Scientist: What is the starting point?

Colleague: The target is DNA polymerase III subunit beta from Gammaproteobacteria, possibly only one domain of it. The binder is a 70-residue helical miniprotein.

Target sequence: MSKQSTTQATSLFIKEVKREFSIQRVLMFGSRVRGDEHGESDIDLAVLMEEASGDFFSLKMKLDDIAYDILLETGMRIQALPIWQNEWQQPERYSNPYLIKNIQREGVAL
Starting binder sequence: DERKIFREAMRVLEKAVEENPDYLDEDLFEDLKERIEEVFDELGVDDPETRYANLEYVRSVRRDLVLARQ

Modelled complex:
Amino acid sequence: MSKQSTTQATSLFIKEVKREFSIQRVLMFGSRVRGDEHGESDIDLAVLMEEASGDFFSLKMKLDDIAYDILLETGMRIQALPIWQNEWQQPERYSNPYLIKNIQREGVAL
Amino acid sequence: DERKIFREAMRVLEKAVEENPDYLDEDLFEDLKERIEEVFDELGVDDPETRYANLEYVRSVRRDLVLARQ
Repeated sequence: MSKQSTTQATSLFIKEVKREFSIQRVLMFGSRVRGDEHGESDIDLAVLMEEASGDFFSLKMKLDDIAYDILLETGMRIQALPIWQNEWQQPERYSNPYLIKNIQREGVAL
Repeated sequence: DERKIFREAMRVLEKAVEENPDYLDEDLFEDLKERIEEVFDELGVDDPETRYANLEYVRSVRRDLVLARQ
């Protein structure tokens, strides 16, 4: 998969998510930020919500529906991780703060 | 439609966690896997690659949920 295809997929995803949800920003993380991606590597996107908290399953299903539309259009698989402000601001209060801290340190704002 | 497959697989995880939050524990994942594979059977999903991909999707969602929501 090319970097041009990654940019196309992430731009479409962000556009659709912003239509339905109030988000602060989207951050790319994982293998594609570290530069060790391969042709079948997923695009890992953290979707930082404006709200303090929310329902994980409800939002995850909606984000994954959008990601599937992008997969059909571009061939790129997006793994969307919703993050609310409580988790983002206070990662040490949650069961594994390392994931959020890694995104804060290494994530690339899109 | 692959969308139906991962939606139904994720709904198994959602229902299991509603019944018993201990399904977020790794020890109970094998029970969850059996329930997901029953859904694959119902949907007529026979392709091993497709079954594996959607099982791994559920594992990743479970991991994300454990990381984000304890």

Colleague: Every pose and every outcome here comes from a structure prediction model; no assay has measured any of it, so whether any design really binds is unknown.

Scientist: How does the starting design sit?

Colleague: It lies on the target through its helices 1 and 3. On helix 1, binder Phe6, Met10 and Leu13 touch target residues including Tyr68, Met61 and Phe57, while binder Arg3 and Arg7 pair with target Asp69 and Asp65. On helix 3, binder Leu65 covers target Phe56 and Phe57, and the backbone of binder Val66 hydrogen-bonds to target Ser95.

Scientist: The first round is Arg69→Phe, near the end of helix 3. The arginine rests against target Phe56. What does phenylalanine do?

Colleague: It is predicted to weaken binding, so the parent sequence stays. The model finds no reliable placement for the variant. Phenylalanine loses arginine's charge and flexible reach, but a single lost contact doesn't really explain the result.

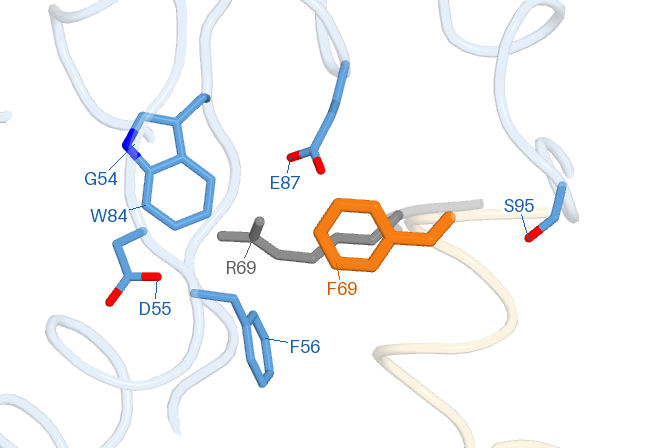
Arg69→Phe, old side chain gray, new one orange and target residues blue, including Phe56 and Asp55, laid onto the earlier design's pose. Dashes in these pictures mark polar contacts in a single prediction; only those that persist from model to model count as bonds in the text.

Scientist: Next is Leu13→Lys on helix 1. The leucine sits on target Phe57. Does lysine work there?

Colleague: Predicted affinity decreases sharply, and the parent sequence is unchanged. No dependable pose comes back. Probably a charged side chain is a poor replacement for an oily one against an aromatic ring.

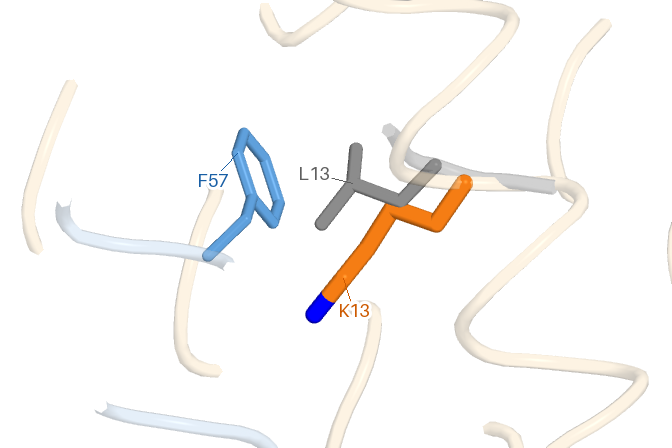
Leu13→Lys beside target Phe57, laid onto the earlier design's pose.

Scientist: What about Met10→Ala? That methionine, also on helix 1, touches target Phe57, Lys60 and Met61.

Colleague: This mutation is predicted to impair binding and is dropped. The interface is no longer placed with confidence. Alanine is much shorter, so it likely leaves a gap where methionine filled space.

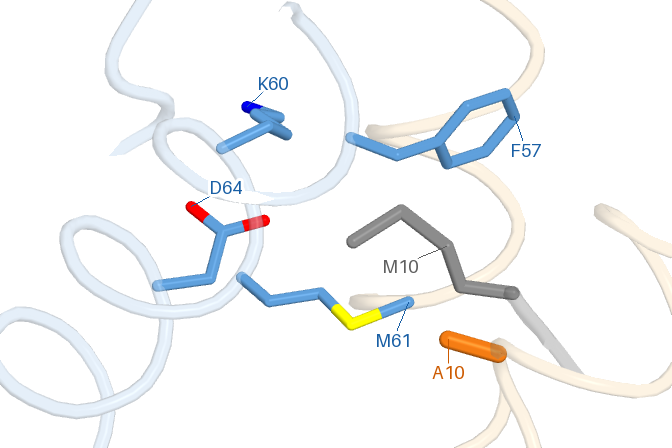
Met10→Ala with target Phe57, Lys60, Met61 and Asp64.

Scientist: Now four together: Glu2→Ala + Phe6→Met + Val66→Pro + Leu67→Glu. Glu2 touches target Tyr68, and Phe6 touches Asp64 and Tyr68. Val66 offers its backbone hydrogen bond to Ser95, and Leu67 covers Asn96 and Leu99.

Colleague: The set is predicted to be very harmful, so none of it is kept. The model can't settle on a pose. Proline fits badly inside a helix and glutamate is a poor match for Leu99, though the round can't separate the four.

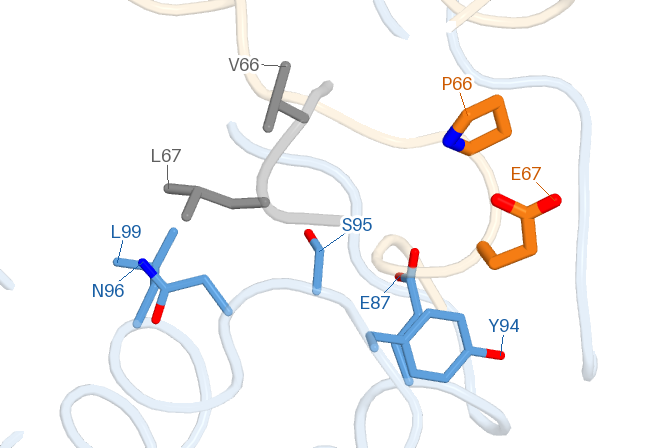
Leu67→Glu and Val66→Pro near target Ser95, Asn96 and Leu99, laid onto the earlier design's pose.

Scientist: Another set: Arg11→Asn + Leu13→Asp + Glu14→Lys + Asp64→Gly. Arg11 touches target Met61, Leu13 and Glu14 both touch Phe57, and binder Asp64 on helix 3 touches Leu81.

Colleague: Binding is predicted to weaken greatly, and the parent sequence stands. Again the pose is unreliable. Aspartate at position 13 puts charge where an oily residue met Phe57, a plausible contributor, but the blame can't be assigned.

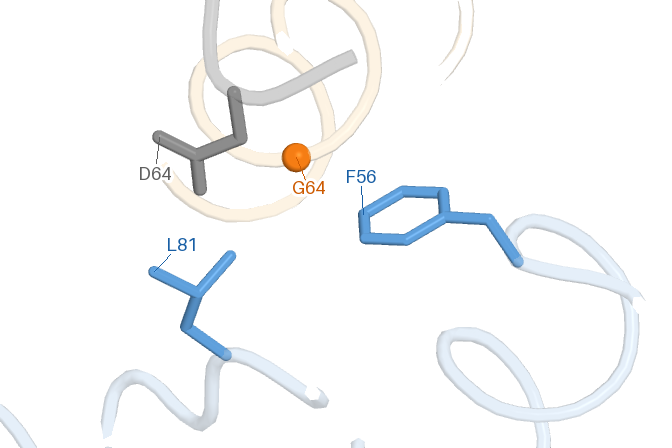
Asp64→Gly with target Phe56 and Leu81.

Scientist: And Arg3→Pro + Phe6→Tyr + Leu67→Met + Ala68→Ser? Arg3 pairs with target Asp69, hydrogen-bonds to the backbone of Asp65 and touches Tyr68. Phe6 and Leu67 hold the contacts already described, and Ala68 only grazes Glu87, Tyr94 and Ser95.

Colleague: Together they are predicted to impair binding, and none is carried forward. No trustworthy interface remains. Proline can't form arginine's charge pair, which may contribute, but the other three changes cloud the picture.

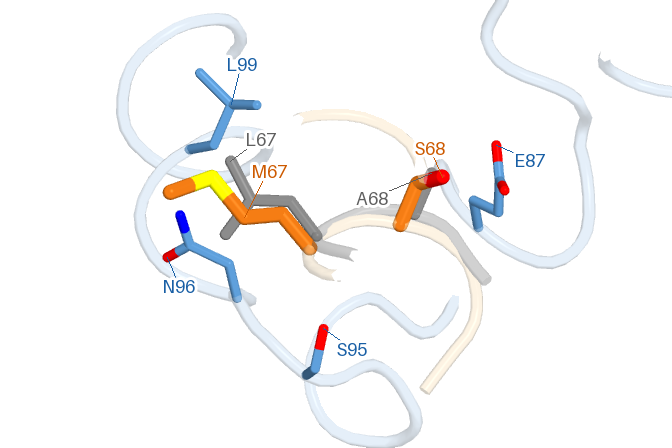
Leu67→Met and Ala68→Ser with target Glu87, Ser95, Asn96 and Leu99.

Scientist: Then Arg3→Tyr alone, replacing that same arginine with an aromatic residue?

Colleague: Predicted affinity drops a long way, so arginine stays. The variant has no well-defined pose. Tyrosine is bulky and uncharged, so it likely suits the surroundings of Asp65 and Asp69 less well.

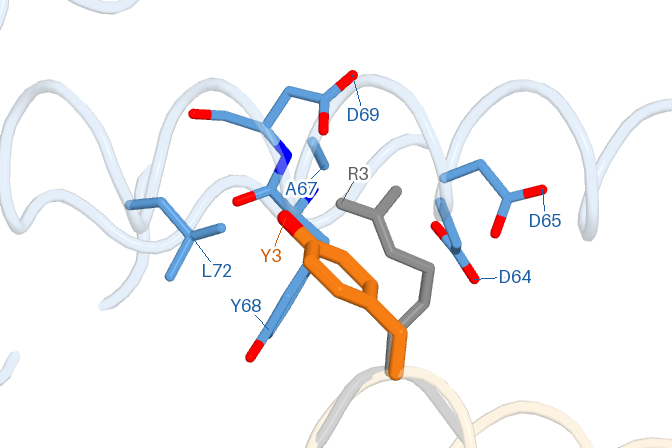
Arg3→Tyr among target Asp64, Asp65, Tyr68 and Asp69.

Scientist: The next round combines Glu14→Arg + Asp22→Gly + Val61→Ala + Asp64→Ile. Glu14 touches target Phe57, Asp22 sits in a loop away from the target, Val61 touches Phe56 and Lys60, and binder Asp64 touches Leu81.

Colleague: This set is predicted to improve binding, and all four mutations enter the parent sequence. The pose shifts. Arg14 keeps Phe57, Ala61 only skims Gln79, and Ile64 covers Gln79 and Leu81. Binder Tyr57 gains Arg77 and a hydrogen bond to the backbone of Ile78, while Met10 gives up Phe57 and Lys60. Oily isoleucine probably suits Leu81 better than aspartate did, but no single mutation can be credited.

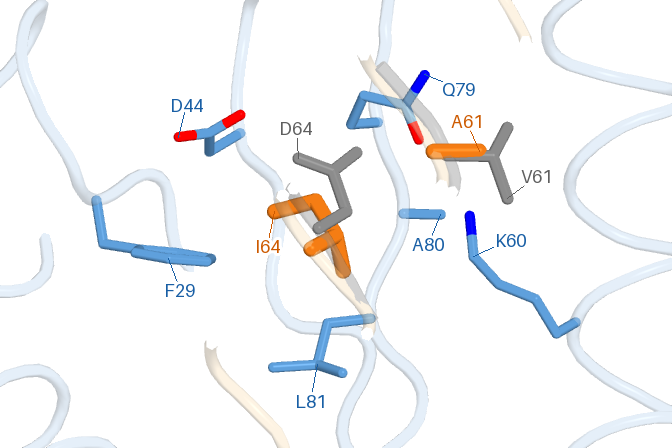
Asp64→Ile and Val61→Ala near target Lys60, Gln79 and Leu81, with the old binder laid onto the new pose.

Scientist: In that new pose Met10 touches only target Met61. Does Met10→Val hold up?

Colleague: It is predicted to be strongly harmful, and methionine stays. The pose loses its certainty. Valine, like alanine earlier, is shorter than methionine, so reach seems to matter here.

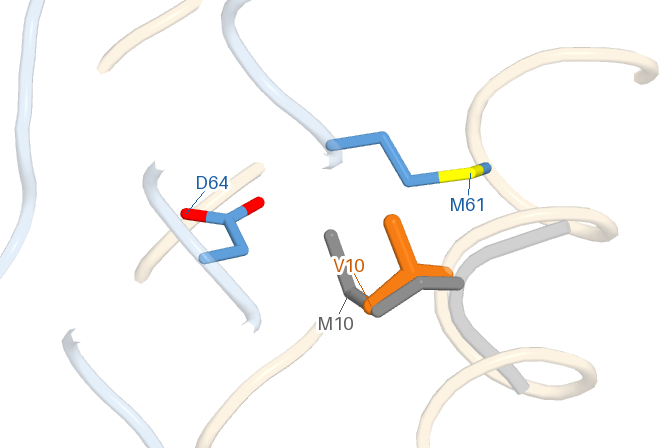
Met10→Val with target Met61 and Asp64.

Scientist: At the end of helix 3: Leu65→Val + Leu67→His + Ala68→Gln + Gln70→Asp. Leu65 covers target Phe56 and Phe57. The backbones of Leu67 and Ala68 hydrogen-bond to Asn96 and Ser95, Ala68 also touches Tyr94, and Gln70 brushes Ser95.

Colleague: Predicted binding falls heavily, and the parent sequence is kept. The model offers no firm pose. Larger, more polar side chains at 67 and 68 may disturb a close fit, but four mutations at once leave that open.

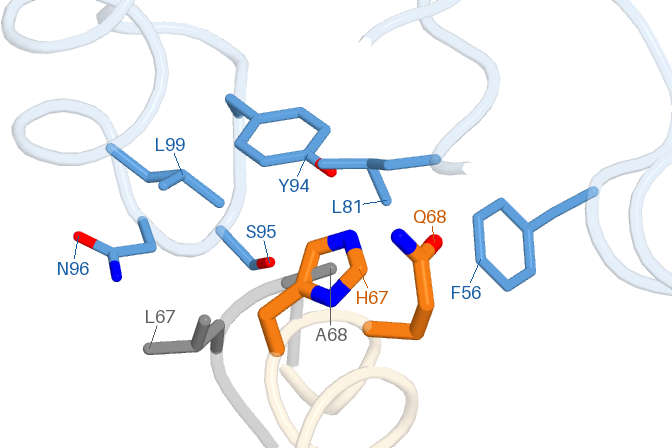
Ala68→Gln and Leu67→His near target Tyr94, Ser95, Asn96 and Leu99, laid onto the earlier design's pose.

Scientist: Ala53→Arg comes next, on helix 3, where the alanine has no lasting contact with the target.

Colleague: It is predicted to strengthen binding by a large margin, and Arg53 joins the parent sequence. The arginine hydrogen-bonds to target Tyr68 and also covers Leu71 and Leu72. Binder Glu2 and Asn54 now hydrogen-bond to Tyr68 too, while Arg3 loses its bond to the backbone of Asp65. A long side chain that is both polar and partly oily likely suits this mixed patch.

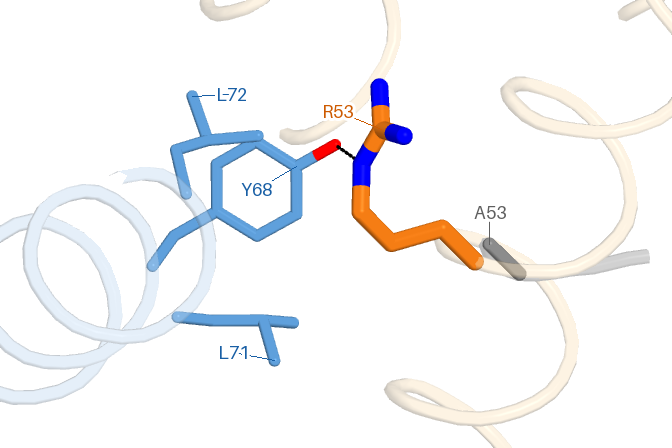
Ala53→Arg with target Tyr68, Leu71 and Leu72.

Scientist: Back to position 3 with Arg3→Met. The arginine now touches target Asp65 and pairs with Asp69.

Colleague: The mutation is predicted to be helpful, so Met3 is carried forward. It still touches Asp65 but gives up the charge pair. Binder Tyr57 gains Tyr68, while Glu2 loses its hydrogen bond there. These contacts don't clearly explain the gain; the charge pair simply appears dispensable in this pose.

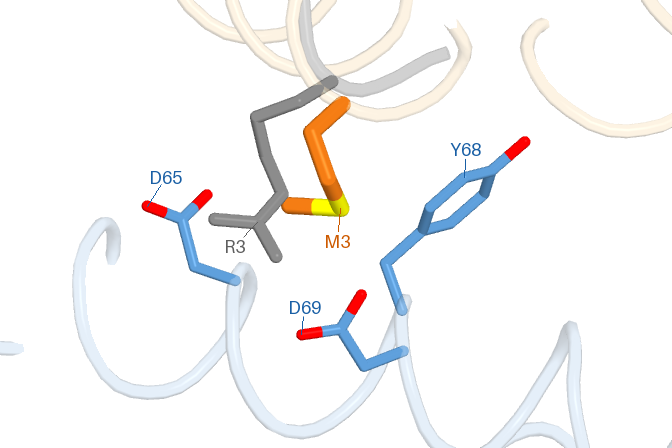
Arg3→Met with target Asp65, Tyr68 and Asp69.

Scientist: Val17→Ser, at the far end of helix 1? The valine rests on target Phe57.

Colleague: Predicted affinity decreases severely, and valine remains. The binder can't be placed with confidence. Serine is smaller and more polar, probably a weaker partner for an aromatic ring.

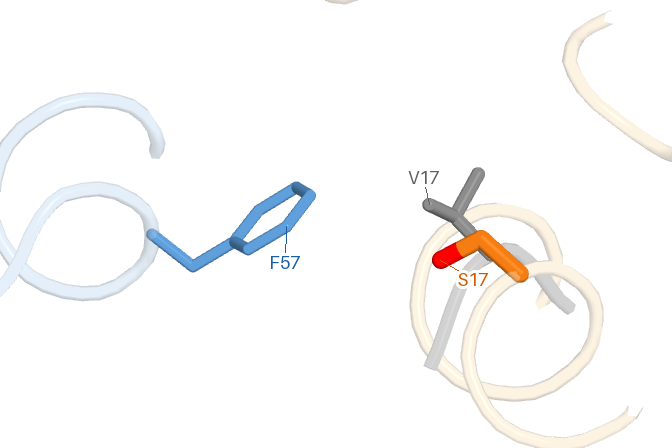
Val17→Ser beside target Phe57, laid onto the earlier design's pose.

Scientist: And Ser60→Leu on helix 3? The serine hydrogen-bonds to target Asp42 and Gln79 and touches Arg77.

Colleague: Binding is predicted to suffer badly, so serine stays. No solid pose emerges. Leucine can't make those hydrogen bonds, and it sets an oily group among polar and charged residues.

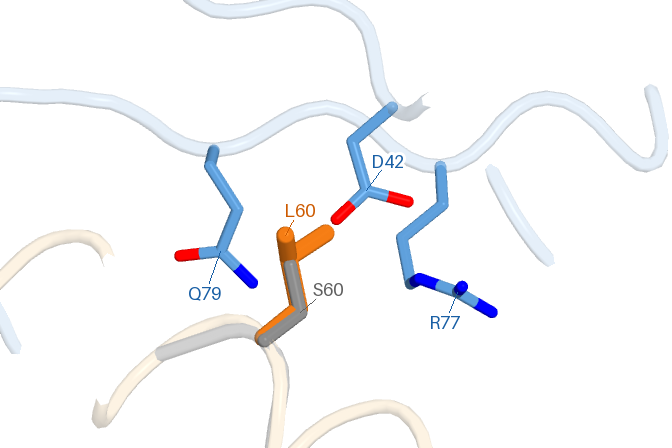
Ser60→Leu with target Asp42, Arg77 and Gln79, laid onto the earlier design's pose.

Scientist: Lys33→Glu is on helix 2, with no lasting contact with the target. Does it matter?

Colleague: It is predicted to be very harmful, and lysine is retained. The pose becomes uncertain. The contacts offer no explanation; swapping a positive charge for a negative one could act at a distance or within the binder.

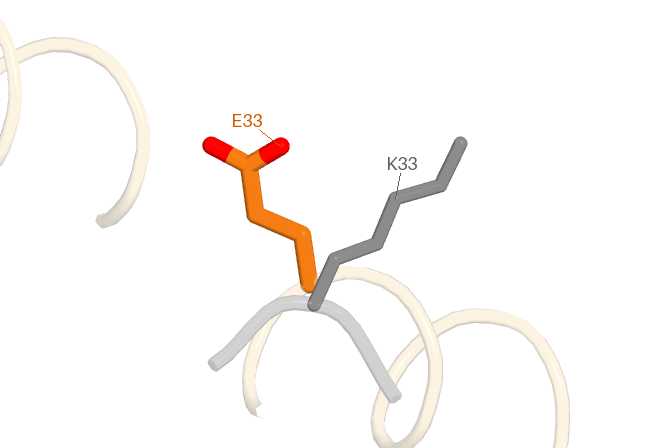
Lys33→Glu, with no target residue close enough to be drawn.

Scientist: Another combination: Val17→Ile + Ala61→Gln + Leu65→Tyr + Ala68→His. Val17 touches target Phe57, Ala61 skims Gln79, and Leu65 covers Phe56 and Phe57. Ala68 touches Leu81 and hydrogen-bonds through its backbone to Ser95.

Colleague: Taken together, they are predicted to weaken binding drastically, and the parent sequence stands. Yet the new residues make plenty of contacts: Ile17 keeps Phe57, Gln61 hydrogen-bonds to Lys60 and the backbone of Ile78, Tyr65 adds Lys60, and His68 reaches Phe56 and Tyr94. Arg53, however, loses its packing on Tyr68 and Leu71. Perhaps the added bulk costs more than it gains, but the culprit is unclear.

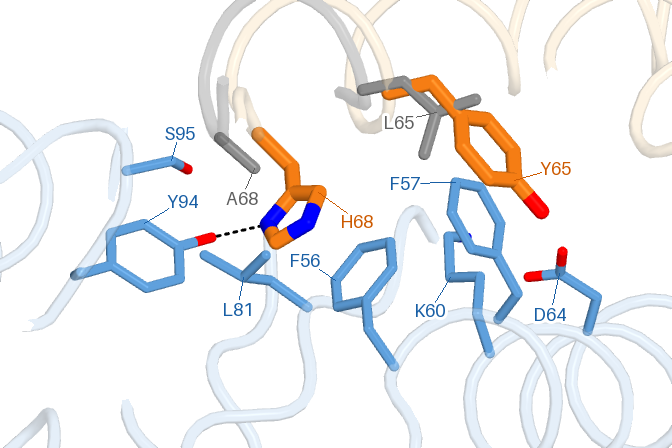
Ala68→His and Leu65→Tyr with target Phe56, Phe57, Lys60 and Tyr94.

Scientist: Leu65→Ile by itself, then, at the residue covering target Phe56 and Phe57?

Colleague: It is predicted to be harmless, with affinity about level, so the parent sequence keeps leucine. Ile65 touches the same two phenylalanines, and Arg14 gains a charge pair with Asp55. The two side chains are similar in size and oiliness, which likely explains the tie.

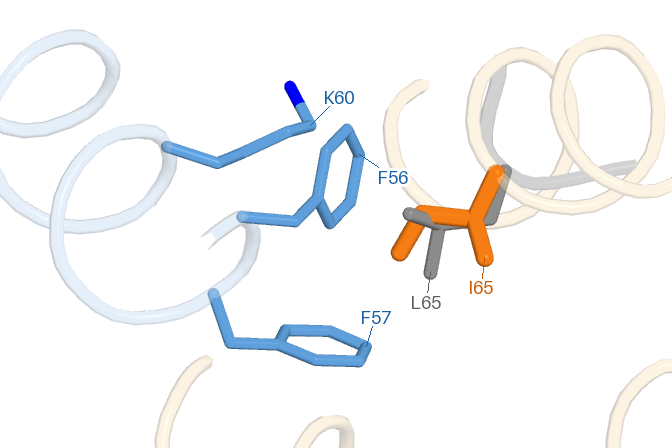
Leu65→Ile with target Phe56, Phe57 and Lys60.

Scientist: Ser60→Arg puts a long, charged residue where serine bonds to target Asp42 and Gln79. What happens?

Colleague: It is predicted to impair binding severely, and serine stays again. Arg60 does pair with Asp42, but it sits close to Arg77, and binder Tyr57 loses Gln79. Repulsion between like charges, with the loss of serine's compact fit, may outweigh the new pair.

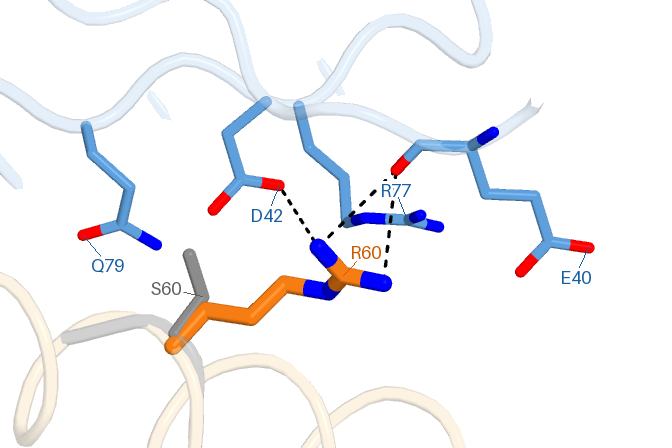
Ser60→Arg with target Glu40, Asp42, Arg77 and Gln79.

Scientist: Finally Met3→Lys, which returns a positive charge to position 3. The methionine touches target Asp65.

Colleague: Predicted affinity barely moves, so Met3 remains in the parent sequence. Lys3 touches Asp65 and pairs with Asp69, but Glu2 loses Leu72 and Tyr57 loses Tyr68. The new charge pair may simply be offset by those losses.

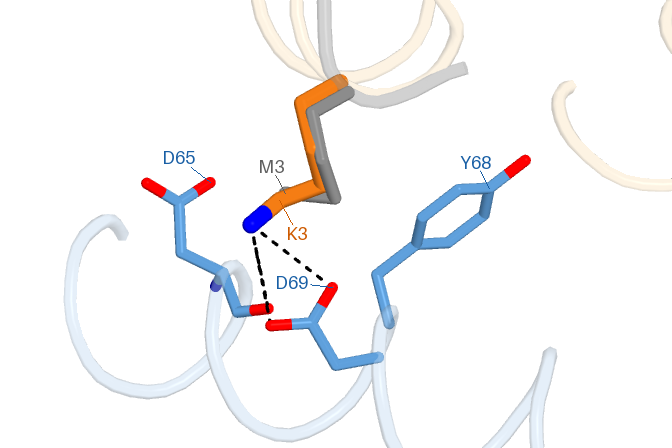
Met3→Lys with target Asp65, Tyr68 and Asp69.

Scientist: Which design is best overall?

Colleague: The parent sequence after Ala53→Arg and Arg3→Met, which also carries Glu14→Arg, Asp22→Gly, Val61→Ala and Asp64→Ile. It is predicted to bind far more strongly than the starting design.

Final binder sequence: DEMKIFREAMRVLRKAVEENPGYLDEDLFEDLKERIEEVFDELGVDDPETRYRNLEYVRSARRILVLARQ

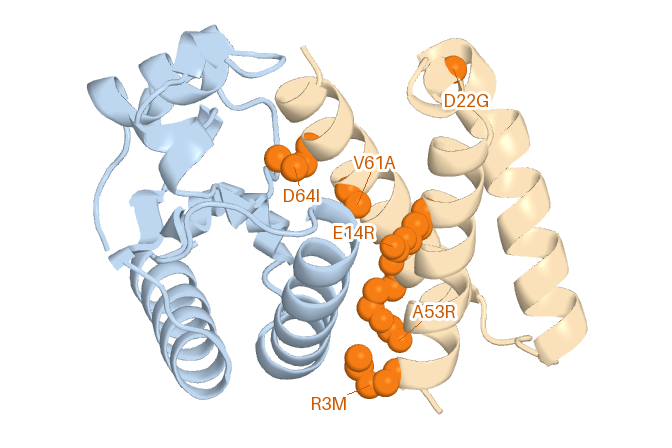
The whole final complex, target pale blue and binder pale orange, with side chains that differ from the start as orange spheres.

Scientist: So what does this target want from a binder?

Colleague: The predictions favor two helices with distinct jobs. Helix 1 needs oily side chains facing target Phe57 and Met61: a long methionine at 10, since alanine and valine both fall short, and valine rather than serine at 17. Lysine at 13 is also unfavorable, at least in the starting pose. Position 3 accepts methionine or lysine about equally, but not tyrosine.

Scientist: And helix 3?

Colleague: Arg53 is the clearest single gain, through target Tyr68, Leu71 and Leu72. Position 60 favors a small polar serine beside Asp42 and Gln79; leucine and arginine both do badly. Position 65 wants an oily leucine or isoleucine over Phe56 and Phe57. Isoleucine at 64 looks suitable, but it arrives with other mutations. Near Ser95 and Asn96, the helix's backbone makes the hydrogen bonds, and every set that alters 67 or 68 is predicted to do worse, though none isolates the cause.

Scientist: What else should a designer avoid?

Colleague: Judging a mutation by contacts alone. Lys33 touches nothing on the target, yet changing it to glutamate is predicted to be costly, and a variant rich in new contacts can still rank far lower.